Substitutions in a minibinder against a Mor transcription activator domain

The target is a Mor transcription activator domain-containing protein from Paenibacillaceae.

Target sequence: MLVSNQQKYGSFMHEIQASDLPRPHNRIAEIIGIEKTLELSSLLGGSMVYFPIHAHVTRKLRNLSIQRDFESGMSQKELAHKYRLSTGWVWVILREFRKQENNREMNERSHVKP

Starting binder, 74 residues: SMTLEEVKRLPNDDEKADKAADFIADGFDNGVDIDALESAYNAIIRSSRDPEAAKRRFNRRMDELQREAERREQ

Predicted structure:
Amino acid sequence: MLVSNQQKYGSFMHEIQASDLPRPHNRIAEIIGIEKTLELSSLLGGSMVYFPIHAHVTRKLRNLSIQRDFESGMSQKELAHKYRLSTGWVWVILREFRKQENNREMNERSHVKP
Amino acid sequence: SMTLEEVKRLPNDDEKADKAADFIADGFDNGVDIDALESAYNAIIRSSRDPEAAKRRFNRRMDELQREAERREQ
């Protein structure tokens, strides 16, 4: 008995959307599409994939963005509002960049001939 | 100086917020990673009875520390 996928399942095979996939494939497919999601599933299926530093990465990216906005003239109060942080915490972030800049300047001076 | 756990155990939210600011500033000056300091700050604020009031108090103390630091750099 031959039953085509179209006959057996109707329009579901032709209209599969990311939201039709089970978790976590549905969330992944919203980002990279169904085809690439299925490729990942084929490659990594049955494996645990750990992303151990996402919060650290997002904080680093946020802090870089804060520094760029500060350099373009945004005040600490404006930064606190935009990034939903306390003004005290914004100051700590900006001070960290100043410390890094000071260290770079000291290293450049140390390359002056002996 | 107070450890993180000692600060979290303080029963008075105003004192806790002031000591949190001091703890953060001291950790920063001693080279503690800023991500670890942010995690510590969040833990202290979550331990407060009124986290929003604690944040406002923290900000006032941080303003004082900022002004002190800026004077030293002149």

Every structure here, and every verdict on whether binding rises, falls or holds, comes from computation rather than measurement.

1. The starting binder is our working design, and it has no reliable placement on the target, so no contacts can be assigned. If it carries tryptophan in place of Asn42, in helix 3, does predicted binding get stronger? No, it stays about the same. The pose remains uncertain despite the added aromatic surface.

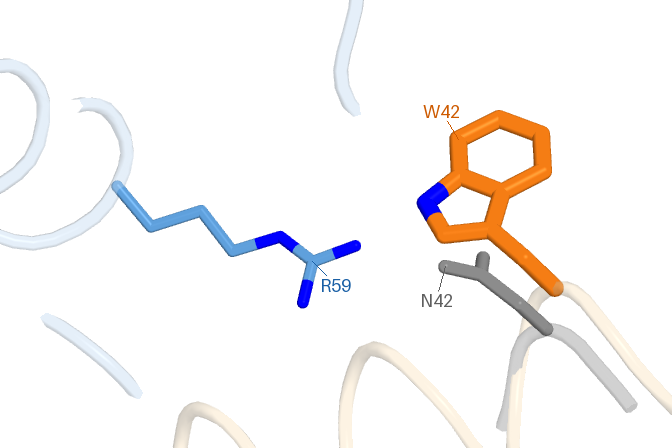
Tryptophan in place of binder Asn42 near target Arg59, with the old side chain gray, the new one orange and target residues blue. Here and below, any dashes link polar atoms that lie close in one sampled model; the text follows the consensus of the predictions, so the two can differ.

2. How should a variant with asparagine in place of Phe28, in helix 2 and with no known partner, rank against the working design? Level with it in predicted binding. The variant also lacks a settled pose, so this says little about the ring's worth in a formed interface.

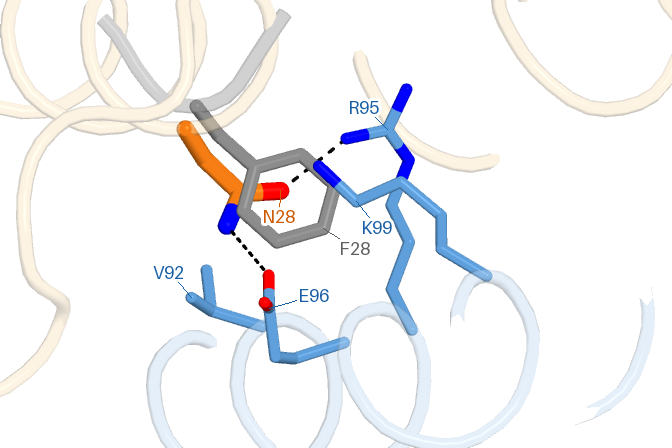
Asparagine in place of binder Phe28, with target Val92, Arg95, Glu96 and Lys99.

3. With methionine in place of that same Phe28, is predicted binding stronger or weaker? Neither; it is about equal. A flexible hydrophobic side chain leaves the docking as unresolved as a polar one does.

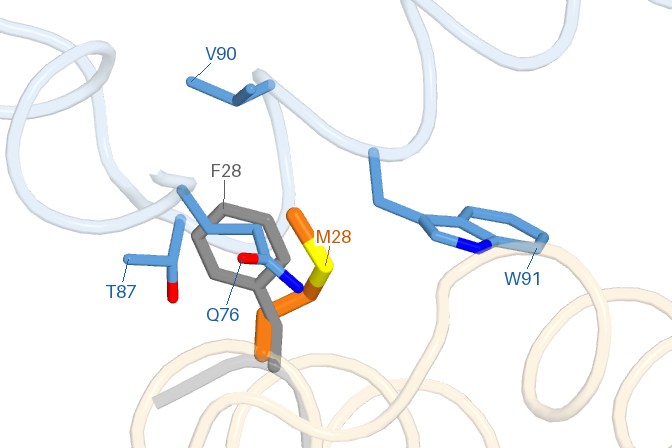
Methionine in place of binder Phe28, with the old binder laid onto the new pose and target Gln76, Thr87, Val90 and Trp91 drawn.

4. Is proline in place of Leu65, in helix 4 and likewise without assigned contacts, expected to be enhancing, neutral or detrimental? Neutral. Proline usually disrupts helices, but with neither binder reliably placed, there may be little binding to lose.

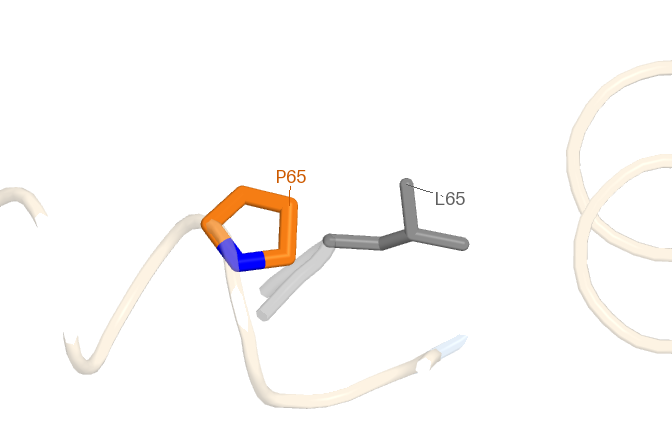
Proline in place of binder Leu65, with the old binder laid onto the new pose and no target residue close enough to draw.

5. Would serine in place of Tyr41, a helix 3 residue with no established partner, strengthen predicted binding? No, it stays much the same. No dependable interface emerges, and the working design is still the starting sequence.

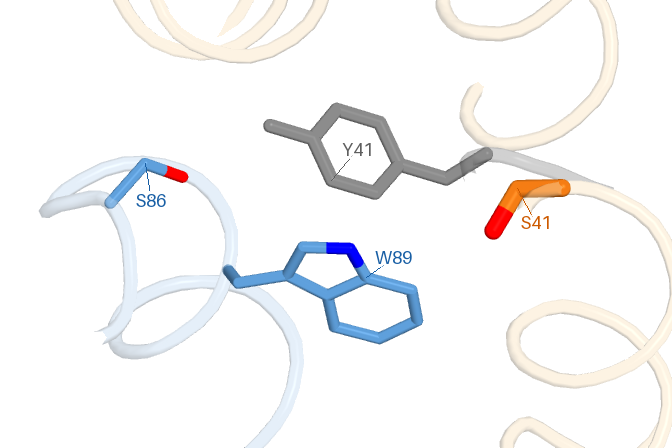
Serine in place of binder Tyr41, with target Ser86 and Trp89.

6. Where does histidine in place of Ile34, also in helix 3 and without known contacts, rank in predicted binding? Below the working design. A hydrophobic side chain has become more polar, but without a trustworthy pose no contact explains the drop.

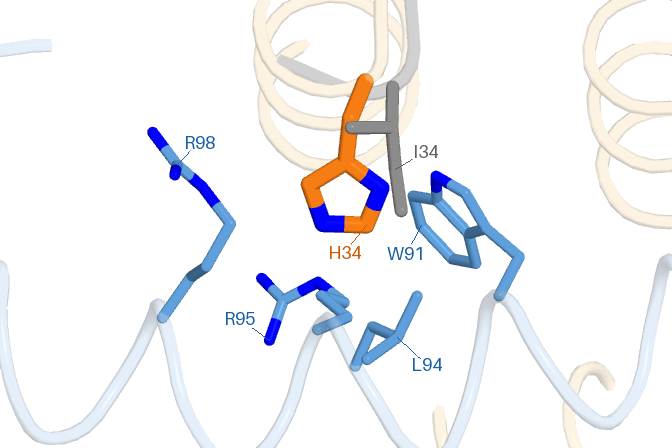
Histidine in place of binder Ile34, with the old binder laid onto the new pose and target Trp91, Leu94, Arg95 and Arg98 drawn.

7. Stronger or weaker: what is predicted for tryptophan in place of Ile24, in helix 2, whose partners are unknown? Weaker. The placement stays doubtful, so crowding by the large ring is only a guess.

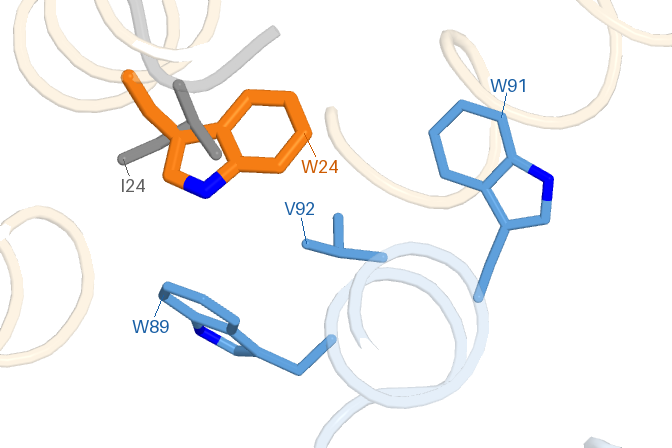
Tryptophan in place of binder Ile24, with target Trp89, Trp91 and Val92.

8. How would you classify the predicted effect of aspartate in place of Asn59, in helix 4, again with no assigned contacts? Enhancing, and a confident pose appears. Binder Asp59 lies against target Ser86 and Thr87, hydrogen bonding to both and to the backbone of Thr87 and Gly88. A target helix begins here, and its exposed backbone NH groups probably suit a carboxylate better than a neutral amide. This variant becomes the working design.

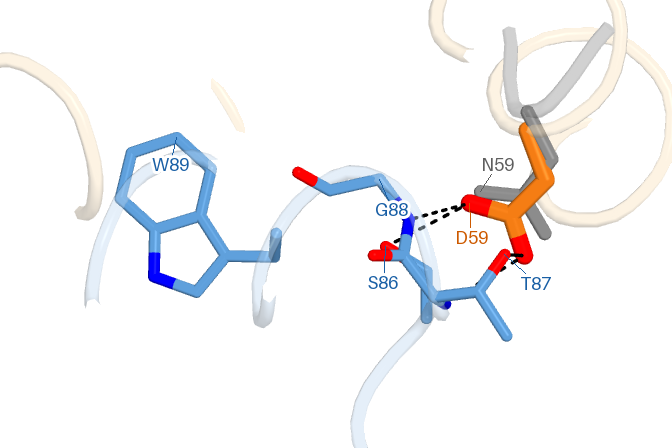
Aspartate in place of binder Asn59, with target Ser86, Thr87, Gly88 and Trp89.

9. Binder Ile24 now rests against target Trp89. Would tryptophan in place of Ile24 strengthen predicted binding in this setting? No, it weakens it, and the pose becomes uncertain again. Tryptophan has fared worse in both backgrounds, suggesting that it is too bulky for this position.

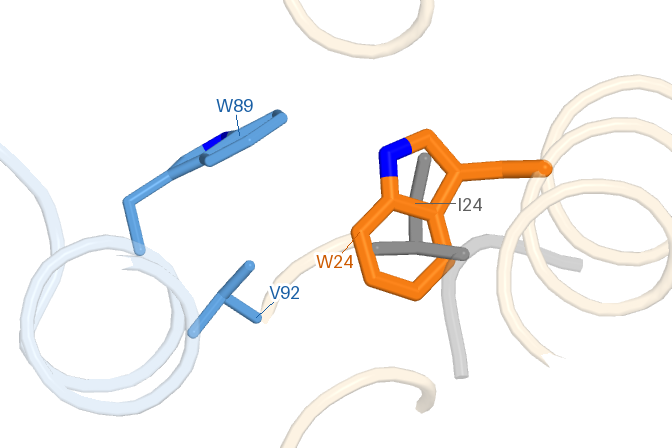
Tryptophan in place of binder Ile24, with target Trp89 and Val92.

10. Gln66, in binder helix 4, hydrogen bonds to target Gln76 and leans on Trp91. How does arginine in place of Gln66 rank in predicted binding? Level with the working design, which we retain. Arginine keeps the Trp91 contact but loses the hydrogen bond, while binder Glu38 gains a salt bridge to target Arg59. These changes may cancel, or packing may simply matter most here.

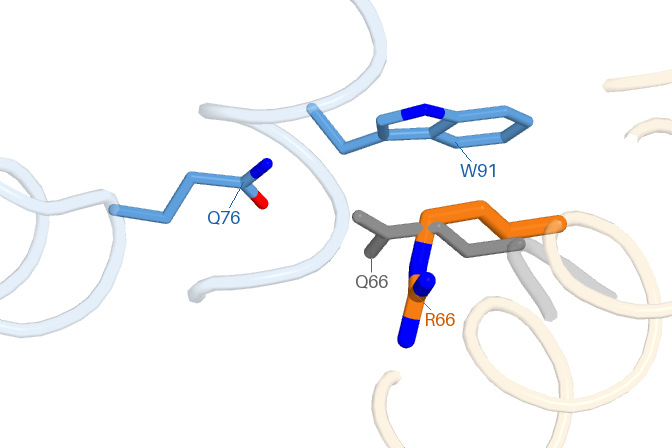
Arginine in place of binder Gln66, with target Gln76 and Trp91.

11. Binder Ser39, in helix 3, hydrogen bonds to target Arg59, and binder Asp59 engages target Ser86 through Gly88. With glutamine in place of Ser39 and glutamate in place of Asp59, is predicted binding stronger or weaker? Weaker, and the binder no longer docks reliably. Glutamate keeps the charge but may be too long for the backbone hydrogen bonds, although the glutamine could equally be responsible.

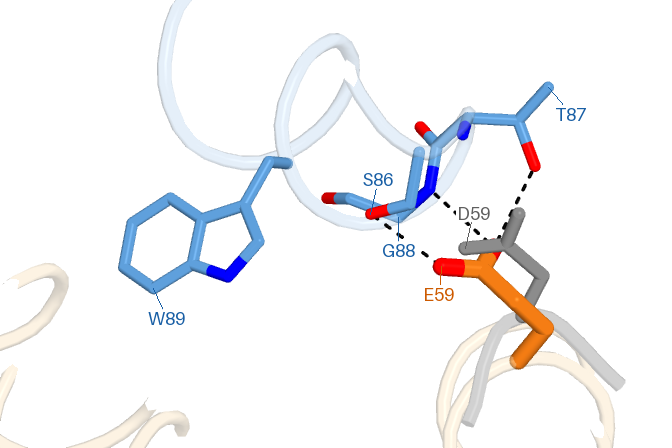
Glutamate in place of binder Asp59, with target Ser86, Thr87, Gly88 and Trp89.

12. Binder Phe28 lies along target Arg95, Glu96 and Lys99. Is tyrosine in place of Phe28 predicted to be enhancing, neutral or detrimental? Detrimental. Tyrosine touches Val92, Arg95 and Glu96, hydrogen bonding to Glu96 and to the backbone of the latter two, and binder Leu37 reaches target Trp89. However, binder Ile34 loses target Ile93, Phe58 loses Gly88, and Glu38 loses its hydrogen bond to Trp89. Accommodating the hydroxyl seems to shift the binder, costing more than the new bonds repay.

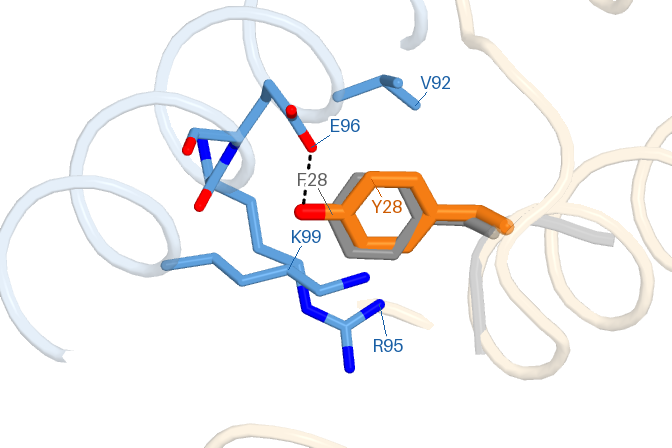
Tyrosine in place of binder Phe28, with target Val92, Arg95, Glu96 and Lys99.

13. Binder Tyr41 contacts target Trp89, and Asp59 still holds the start of the target helix. Would phenylalanine in place of Tyr41, together with serine in place of Asp59, strengthen predicted binding? No, it weakens instead. Phe41 keeps the Trp89 contact, but Ser59 bonds only to Thr87 and the Gly88 backbone. Binder Glu38, Phe58 and Gln66 gain interactions with target Arg59, Trp89 and Trp91, respectively. The lost charge and thinner bonding at binder position 59 are plausible causes, though neither substitution is tested alone.

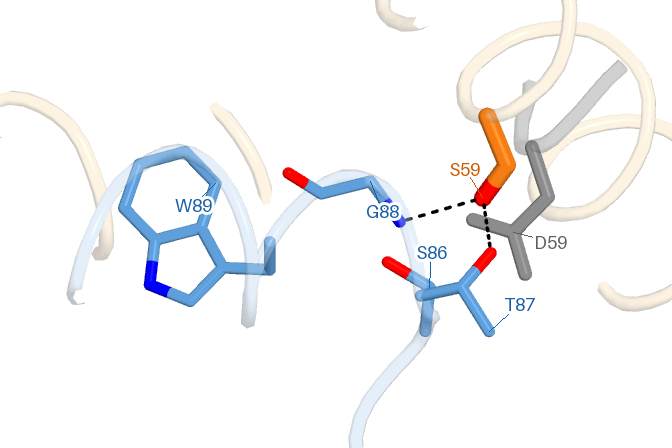
Serine in place of binder Asp59, with target Ser86, Thr87, Gly88 and Trp89.

14. How does aspartate in place of Ser39, the binder residue hydrogen bonded to target Arg59, rank in predicted binding? Above the working design, which it replaces. Asp39 forms a salt bridge with Arg59 and a hydrogen bond with target His56, and neighboring Glu38 also pairs with Arg59. That Glu38 bridge has appeared before without a net gain, so the aspartate's own match to this basic patch is the likelier reason.

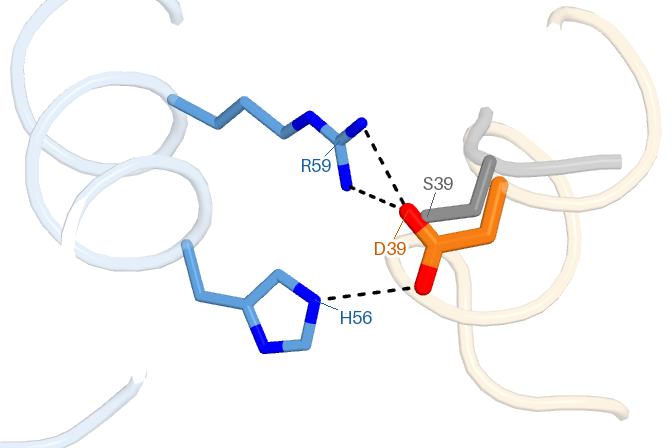
Aspartate in place of binder Ser39, with target His56 and Arg59.

15. Binder Ile34 nestles against target Val92, Ile93 and Glu96. Does methionine in place of Ile34 make predicted binding stronger or weaker? Neither; it is about equal, and isoleucine stays. Met34 meets target Trp91, Leu94 and Arg98 instead, and binder Asp39 loses its bond to His56. The different partners suggest a changed pose, perhaps exchanging one patch of hydrophobic packing for another.

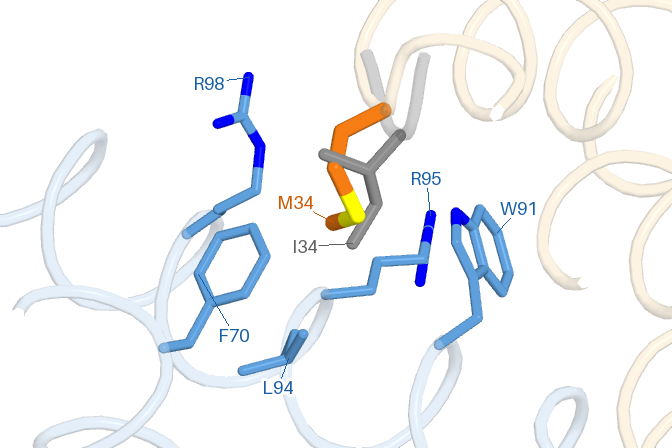
Methionine in place of binder Ile34, with the old binder laid onto the new pose and target Phe70, Trp91, Leu94, Arg95 and Arg98 drawn.

16. In binder helix 4, Lys55 has no lasting target contact, while Ala69 touches target Trp91. How would you classify the predicted effect of glutamate in place of Lys55 together with valine in place of Ala69? Strongly enhancing, and both are kept. Glu55 settles against target Ser86, and Val69 stays on Trp91. Valine may cover more of the ring, and the charge reversal may suit a basic target surface, but these modest contact changes do not show which substitution supplies so large a gain.

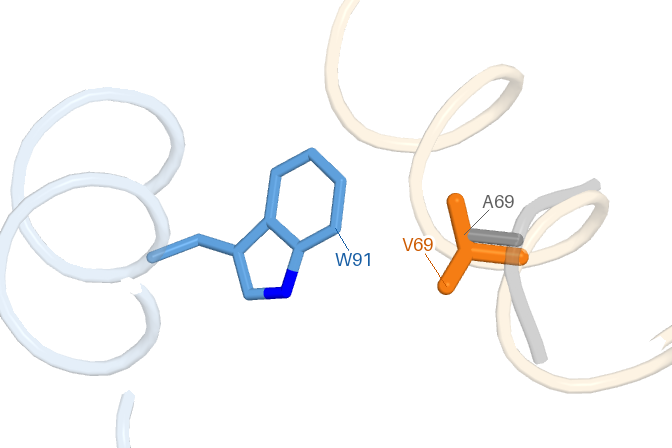
Valine in place of binder Ala69, with target Trp91.

This variant is the best overall, carrying Asp39, Glu55, Asp59 and Val69. Its modelled interface is confident, and its predicted binding is far stronger than that of the starting binder.

Final binder: SMTLEEVKRLPNDDEKADKAADFIADGFDNGVDIDALEDAYNAIIRSSRDPEAAERRFDRRMDELQREVERREQ

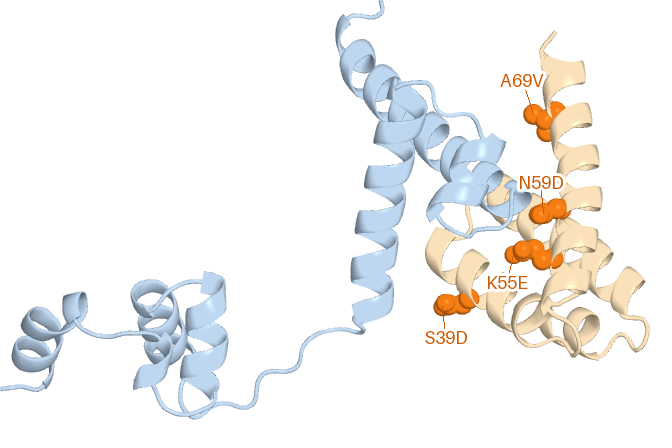
The final complex, with the target pale blue, the binder pale orange and the side chains that differ from the start as orange spheres.

What does this target want from a binder? The predictions favor a short carboxylate at binder position 59, bonding to target Ser86, Thr87 and the backbone of Thr87 and Gly88. They also favor acidic side chains around target Arg59, supplied by binder Asp35, Glu38 and Asp39. Glu38 additionally pairs with target Arg62, and binder Asp29 with target Arg95.

The rest of the modelled interface is largely packing. Binder Ile24, Glu38 and Tyr41 surround target Trp89, while Met62, Gln66 and Val69 cover Trp91 and Phe58 lies on Gly88. Binder Phe28 and the hydrophobic Ile34 follow the target helix from Val92 to Lys99. Glu55 beside target Ser86 and Val69 are supported only as a pair.

The predictions argue against tryptophan at binder position 24, tyrosine at 28 and histidine at 34, and, less certainly, against lengthening Asp59 or removing its charge. They also discourage adding hydrogen bonds at the expense of established packing.